User: The target is single-stranded DNA-binding protein from Candidatus Cloacimonadota.

Target sequence: MADLKVPRLNRCIFSGRIGNEIELKYTPKGTPVVRLVVAVDRRYKDETEQWQTVTSWIDCVAWNKWAEFAANQVHKGSAVIIEGRIETRNWTDQNNQNRKAVEVIVDVMHTLEWRPRDEGSAPVNEEVPLPSEELAPQHTTSATTDDVPF

Starting minibinder: GPEEEYEEAVGFMIIAPLQLYKIFGDETETFKEFKRELAEILFDLEDEFDKLIDKDDEKARELIRRKRREFVRKYRKARRELRRELEEERRQ

Predicted structure:
């Protein structure tokens, strides 16, 4: 195949909370690997005007430095941001059944740390009132149409 | 509606650490501080949005806009500092 007839892109970005206990494992060749399950919520209003939450449990695999990062910096309940690629894994089980799993391979992971109160970070006790007048969108919007140009 | 606006704003804010990592490459103290500030914005937005979504759509939208402005200020500060730090490293 000439390989340039279709651009090759496989990227996903999501955030969620880690739903499993983290266990660092190694392949037979010594490569570190961690399995992550990330709970990703979406809210919607159903036909009875009630808010509902749908949770997707996304299987992720972190290799090498990201496996070590996960083992050292991430725990069940951690809030994370993940960028990666979607891959399928196929195998034949012990009953000769073909199995297929969809997994996200982690390329970048960040934690969104929530600080417990006893770590010396005082909660912000400042109430920020919503000004009823202008919100200076002219100041923010017109001056910052140079938003994140990414 | 307000839920779609919330999701758009959160998505905008979540991409930021991914982009800063790609551009600057290191987890410096400046980058870590930005991530902490971002987490505070996102968690506060989630908490306050949940209180407003069923009661007052306009206040929910104003909350989103206010948090977005706060994010832009923090992001610009972090980007400037990271750029300055990278330039100092390259002079060596």
């Amino acid at each position: 195949m000439a390989d340039l007839k279709v651009p090759r892109l496989n990227r996903c970005i999501f955030s969620g909370r880690i739903g499993n206990e983290i266990e660092l494992k190694y392949t037979p060749k010594g490569t570190p690997v961690v399995r992550l399950v990330v709970a990703v919520d979406r809210r919607y209003k159903d036909e009875t005007e009630q808010w509902q939450t749908v949770t997707s449990w996304i299987d992720c695999v972190a290799w090498n430095k990201w496996a070590e990062f996960a083992a050292n910096q991430v725990h069940k309940g951690s809030a994370v941001i993940i960028e990666g690629r979607i891959e399928t894994r196929n195998w034949t089980d012990q009953n000769n059944q073909n199995r297929k799993a969809v997994e996200v391979i982690v390329d970048v992971m960040h934690t969104l740390e929530w600080r417990p109160r006893d770590e010396g970070s005082a909660p912000v006790n400042e109430e920020v009132p919503l000004p009823s007048e202008e919100l200076a969108p002219q100041h923010t919007t017109s001056a910052t149409t140079d938003d994140v140009p990414f | 509606g307000p839920e779609e606006e919330y999701e758009e704003a959160v998505g905008f804010m979540i991409i930021a650490p991914l982009q800063l990592y790609k551009i600057f490459g290191d987890e410096t103290e400046t980058f870590k501080e930005f991530k902490r500030e971002l987490a505070e914005i996102l968690f506060d937005l989630e908490d306050e949005f949940d209180k407003l979504i069923d009661k007052d759509d306009e206040k929910a939208r104003e909350l989103i806009r206010r948090k977005r402005r706060e994010f832009v200020r923090k992001y610009r500060k972090a980007r400037r500092e990271l750029r300055r730090e990278l330039e100092e490293e390259r002079r060596q």

All structures and binding effects discussed here are computed predictions, not laboratory measurements.

E62D changes binder Glu62 in helix 3, which has no steady target contact. How does this mutant bind compared with the start?

Model: It is predicted to bind about as well. Asp62 keeps the charge and also makes no lasting contact, so the starting design remains the incumbent.

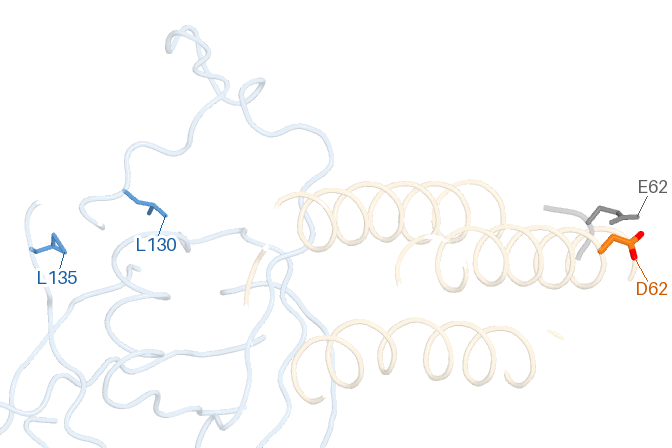
E62D with target Leu130 and Leu135, showing the old side chain in gray, the new in orange and target residues in blue. The close-ups each come from a single predicted structure, whose polar contacts are dashed; some don't hold up in repeat predictions, and the text doesn't count them.

User: In helix 1, binder Leu18 rests against target Ile13, Ile81, Glu83 and Val108, while Gln19 has no steady partner. In helix 2, Asp54 hydrogen-bonds to target Trp51. Do L18F, Q19R and D54V disrupt association?

Model: Yes, association is predicted to suffer, and no reliable pose emerges. Phenylalanine may be too bulky for the leucine's site, but valine also gives up a hydrogen-bonding side chain.

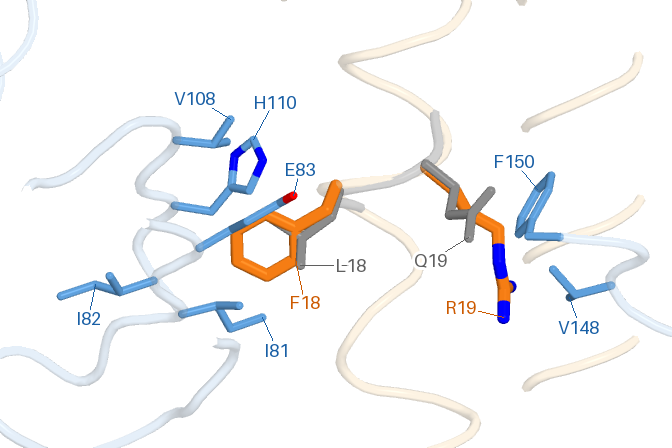
L18F and Q19R overlaid on the incumbent's pose, with target residues including Ile81, Glu83, Val108 and His110.

User: Binder Pro17 in helix 1 touches target His110, Asp54 bonds to target Trp51, and Phe71 in helix 3 lacks steady target contact. Is P17L with D54N and F71M an upgrade?

Model: No, a predicted downgrade. The binder cannot be placed with confidence, and no single mutation can be blamed.

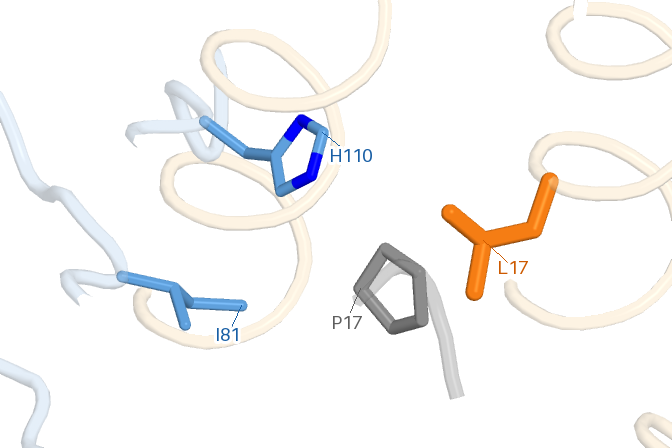
P17L overlaid on the incumbent's pose, with target Ile81 and His110.

User: L18I, D54N and E62R change the leucine against target Ile81, the aspartate bonded to target Trp51 and the noncontacting glutamate. How does binding compare?

Model: Modelled binding is about the same. In a shifted pose, Ile18 keeps target Ile13, Ile81 and Glu83 but loses Val108. Binder Asn54 touches target Gln50 and Trp51, bonding to the latter's backbone. These conservative replacements probably preserve enough of the fit.

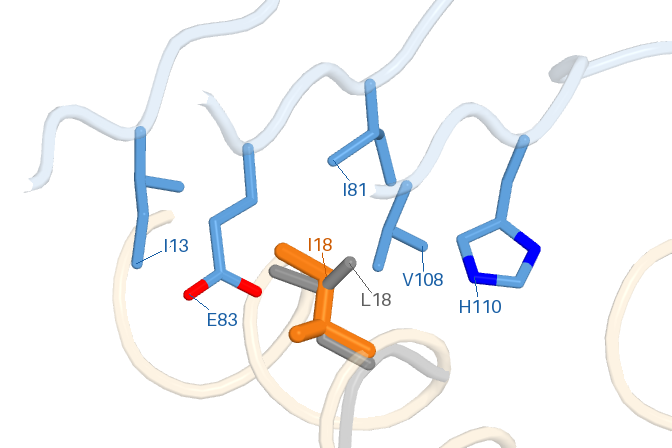
L18I with target Ile13, Ile81, Glu83, Val108 and His110, the old binder overlaid on the new pose.

User: Binder Ile14 in helix 1 lies against target Ile81, while Arg76 and Arg79 in helix 3 have no steady target partners. Do I14R, R76Q and R79V disrupt association?

Model: Yes, in the prediction, which gives no dependable pose. Putting a charge against hydrophobic target Ile81 is a plausible cause, though the helix 3 mutations may contribute.

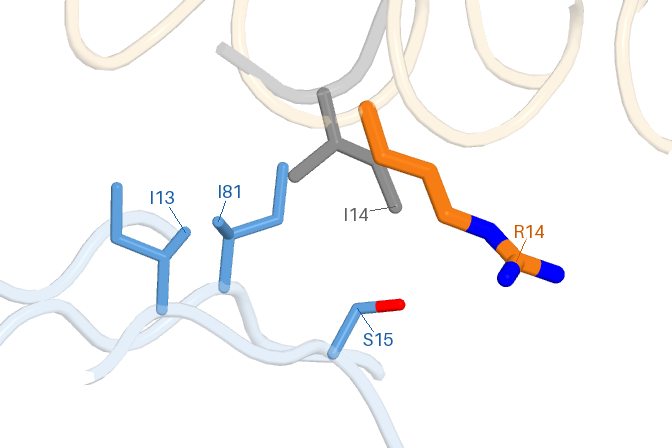
I14R with target Ile13, Ser15 and Ile81.

User: In helix 2, Lys35 leans on target His110 and Phe49 grazes target Arg43. Is K35S with F49E an upgrade?

Model: No, a computed downgrade, with the binder's placement uncertain. Serine may be too short to reach target His110, or replacing phenylalanine with a charged residue may unsettle the binder.

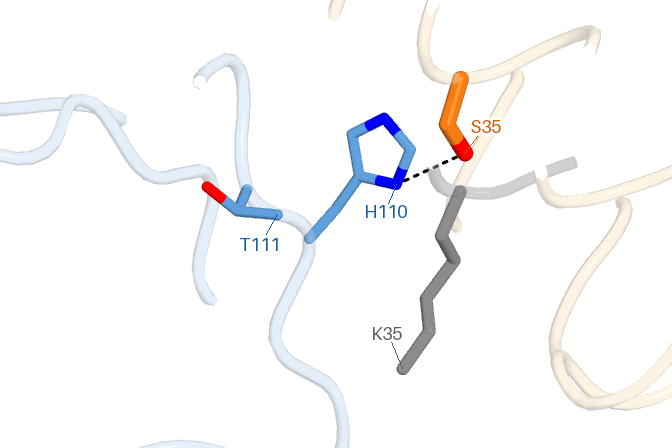
K35S with target His110 and Thr111.

User: L18Q changes the leucine contacting target Ile13 and Ile81, and Y75V a helix 3 tyrosine with no steady target contact. How does this mutant bind?

Model: It is predicted to bind more weakly than the incumbent and finds no convincing pose. Polar glutamine probably suits that largely hydrophobic patch poorly, although Y75V could also affect the fold.

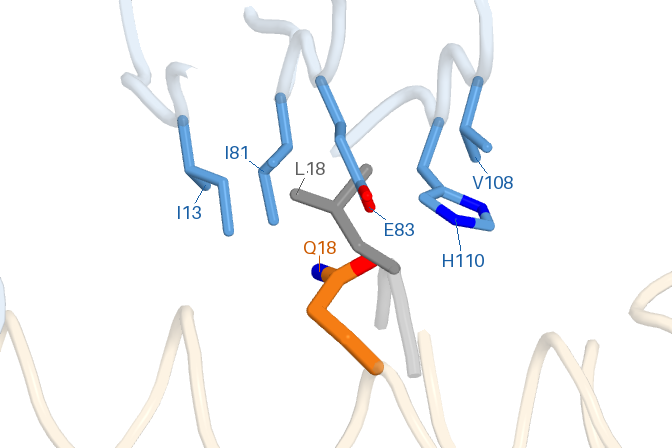
L18Q with target Ile13, Ile81, Glu83, Val108 and His110.

User: Binder Glu3 in helix 1 and Ile53 in helix 2 both touch target Trp51, while Gln19 has no steady partner. Do E3Q, Q19S and I53L disrupt association?

Model: No, predicted association is essentially unaffected, probably because Gln3 and Leu53 both keep target Trp51. Gln3 adds target Arg43, and the backbone of binder Pro17 bonds to target His110, without evident benefit. The start is still the incumbent.

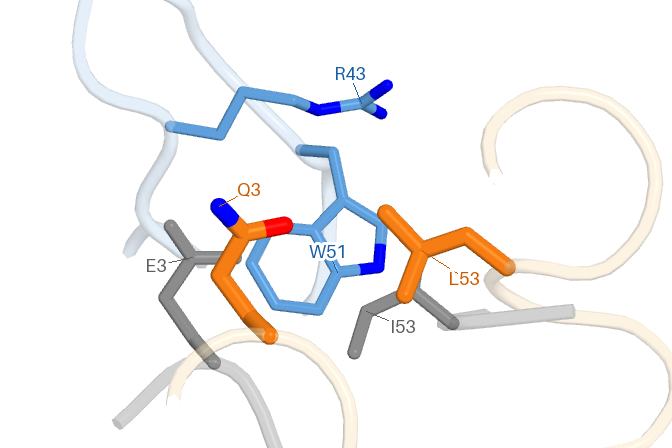
E3Q and I53L with target Arg43 and Trp51.

User: Binder Asp57 in helix 3 makes no lasting target contact. Is D57E an upgrade?

Model: Yes, a predicted upgrade. Glu57 forms a salt bridge with target Lys45 and a hydrogen bond to target Trp51, probably because the extra methylene extends its reach. The pose shifts: binder Glu7 pairs with target Arg42, Glu3 bonds to the backbone of target Arg43, and Pro17 eases off target His110. D57E is carried forward.

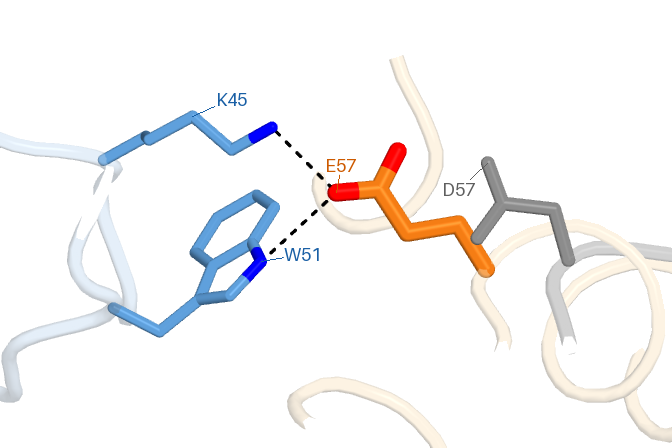
D57E with target Lys45 and Trp51.

User: Binder Glu3 now touches target Arg43 and Trp51 besides making that backbone bond, and Ile53 touches target Trp51. How does the mutant with E3Q and I53L bind?

Model: It is expected to bind much as the incumbent does, so neither mutation is kept. With a shift in pose, Gln3 loses the bond but reaches target Arg42, and Leu53 adds target Arg43. The changes may cancel out.

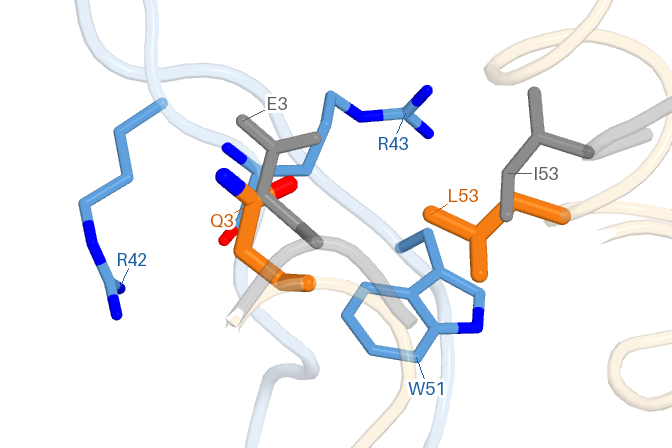
E3Q and I53L with target Arg42, Arg43 and Trp51.

User: Take E3Q and I53L again, adding F49L at the phenylalanine that grazes target Arg43. Does that disrupt association?

Model: No, association is predicted to improve, and all three mutations enter the incumbent. The pose adjusts so that Leu49 nestles against target Arg43, which also gains a salt bridge from binder Glu46. The backbone of Leu53 bonds to target Trp51, and Leu18 reaches target His110. Since the other two mutations were neutral as a pair, F49L appears decisive in this background, perhaps because leucine fits beside the arginine better than a ring does.

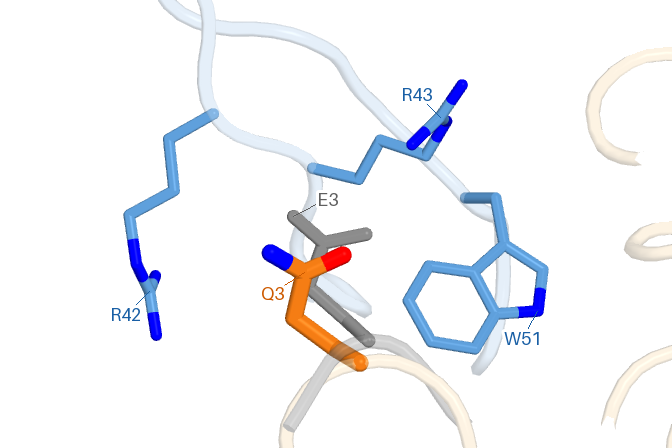
E3Q with target Arg42, Arg43 and Trp51.

User: Binder Glu7 in helix 1 pairs with target Arg42, and Leu49 contacts target Arg43. Is E7A with L49W an upgrade?

Model: No, a modelled downgrade. Ala7 cannot form the salt bridge, and Trp49 only brushes target Arg43. In the shifted pose, that arginine pairs with binder Asp54 instead of Glu46. Lost charge, added bulk or both could be responsible.

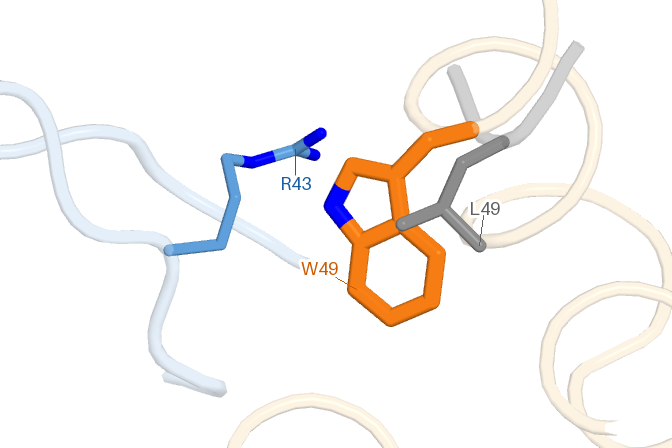
L49W with target Arg43.

User: Binder Ile23 in helix 1 has no steady target contact. How does the I23L mutant bind?

Model: Predicted binding roughly matches the incumbent's. The pose moves, but Leu23 likewise finds no partner, and the mutation is not retained.

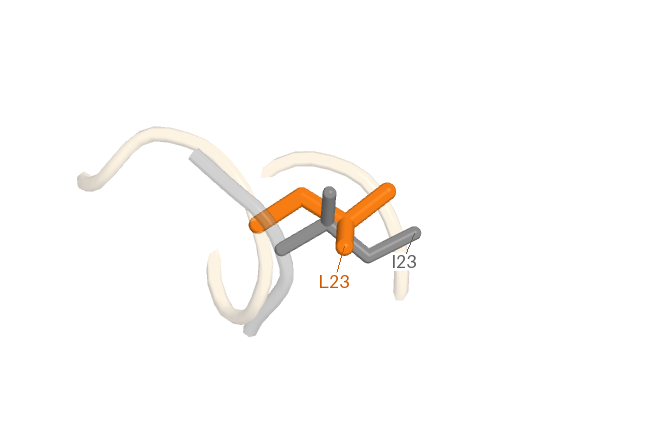
I23L, with no target residue near enough to draw.

User: Binder Leu18 covers the patch around target Ile81, Leu49 meets target Arg43, and Leu53 meets target Trp51. Do L18I, L49F and L53M disrupt association?

Model: Yes, severely, according to the prediction. As the pose shifts, Ile18 loses target Val108 and His110, and Phe49 loses target Arg43, although Met53 reaches it. The binder's Glu46 salt bridge and Glu57 hydrogen bond also disappear. Undoing F49L probably contributes, and L18I was tolerated in an earlier combination, but the effects cannot be separated.

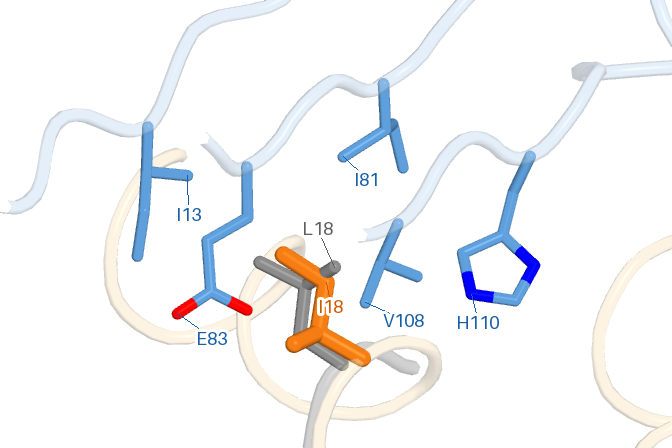
L18I with target Ile13, Ile81, Glu83, Val108 and His110.

User: Binder Ile14 contacts target Ile81, loop residue Glu27 has no steady partner, and Asp54 now just skims target Trp51. Is I14V with E27W and D54L an upgrade?

Model: No, a predicted downgrade. Val14 still touches target Ile81, while Trp27 and Leu54 make no steady contact. The pose changes, and helix 2 loses contacts with target His110, Glu113 and Arg43. That may explain the decline, though which mutation causes it is unclear.

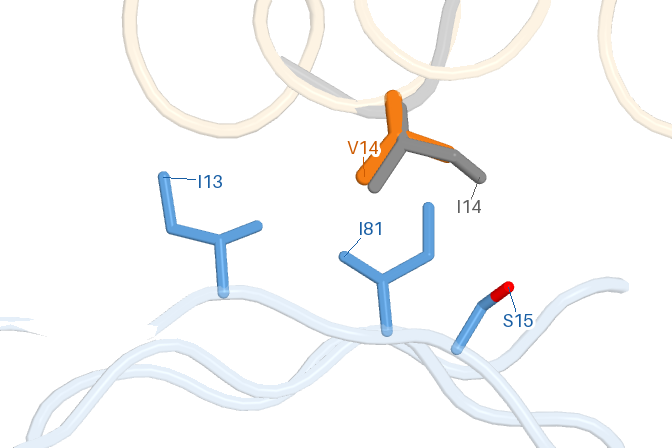
I14V with target Ile13, Ser15 and Ile81.

User: Binder Pro17 now only brushes target Ile81 and His110, and Glu40 in helix 2 grazes target Trp114. How does the mutant with P17F and E40R bind?

Model: It is predicted to bind far more tightly and becomes the incumbent. Phe17 sits against target Ile81 and His110, while Arg40 has no steady contact. In the shifted pose, binder Lys35 hydrogen-bonds to target His110 and the Thr111 backbone. Binder Leu18 loses target Val108 and His110, and binder Tyr21 loses its bond to target Lys65.

The ring plausibly fills space that proline left open, and removing proline may steady the helix. However, the earlier mutant containing P17L fared worse, so removing proline is no guarantee, and E40R may contribute.

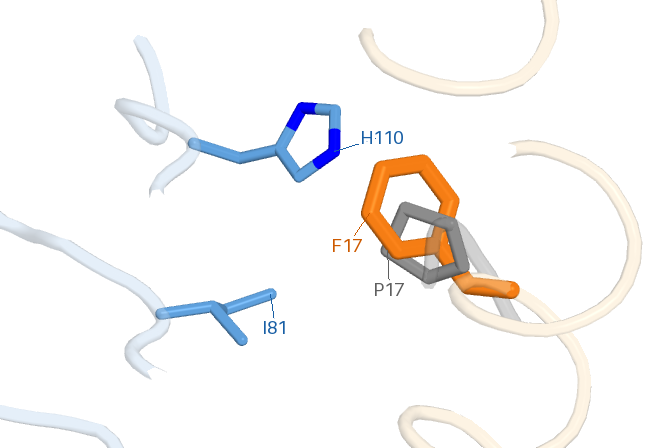
P17F with target Ile81 and His110.

User: Which design is best overall?

Model: The incumbent, carrying E3Q, P17F, E40R, F49L, I53L and D57E. It is predicted to bind far better than the start, with a confidently modelled interface.

Its sequence: GPQEEYEEAVGFMIIAFLQLYKIFGDETETFKEFKRELARILFDLEDELDKLLDKDEEKARELIRRKRREFVRKYRKARRELRRELEEERRQ

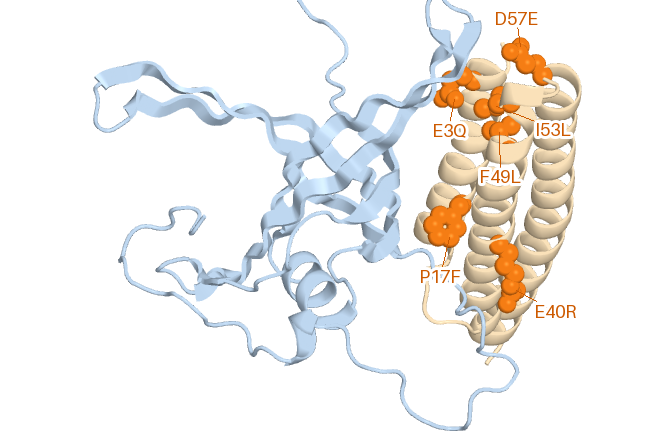
The final complex, with the target pale blue, the binder pale orange and side chains that differ from the start as orange spheres.

User: What does this target want from a binder?

Model: The predictions favor hydrophobic side chains over the target's strand residues Ile13, Ile81, Val108 and His110, supplied by binder Ile14, Phe17, Leu18, Tyr21 and Phe31. Alongside, binder Lys22 pairs with target Glu83, and Lys35 bonds to target His110 and Thr111. Binder Ala39 and Phe43 cover the target loop around Leu112.

They also favor acids with enough reach for the target's basic residues: binder Glu7 for target Arg42, Glu46 and Asp50 for target Arg43, and Glu57 for target Lys45. Leucines suit binder positions 49 and 53, against target Arg43 and Trp51 respectively.

They disfavor charge at binder position 14, polar or aromatic residues at 18, rings or an acid at 49, and short side chains at 7 and 35. These cautions rest mostly on combined mutations, so each is tentative.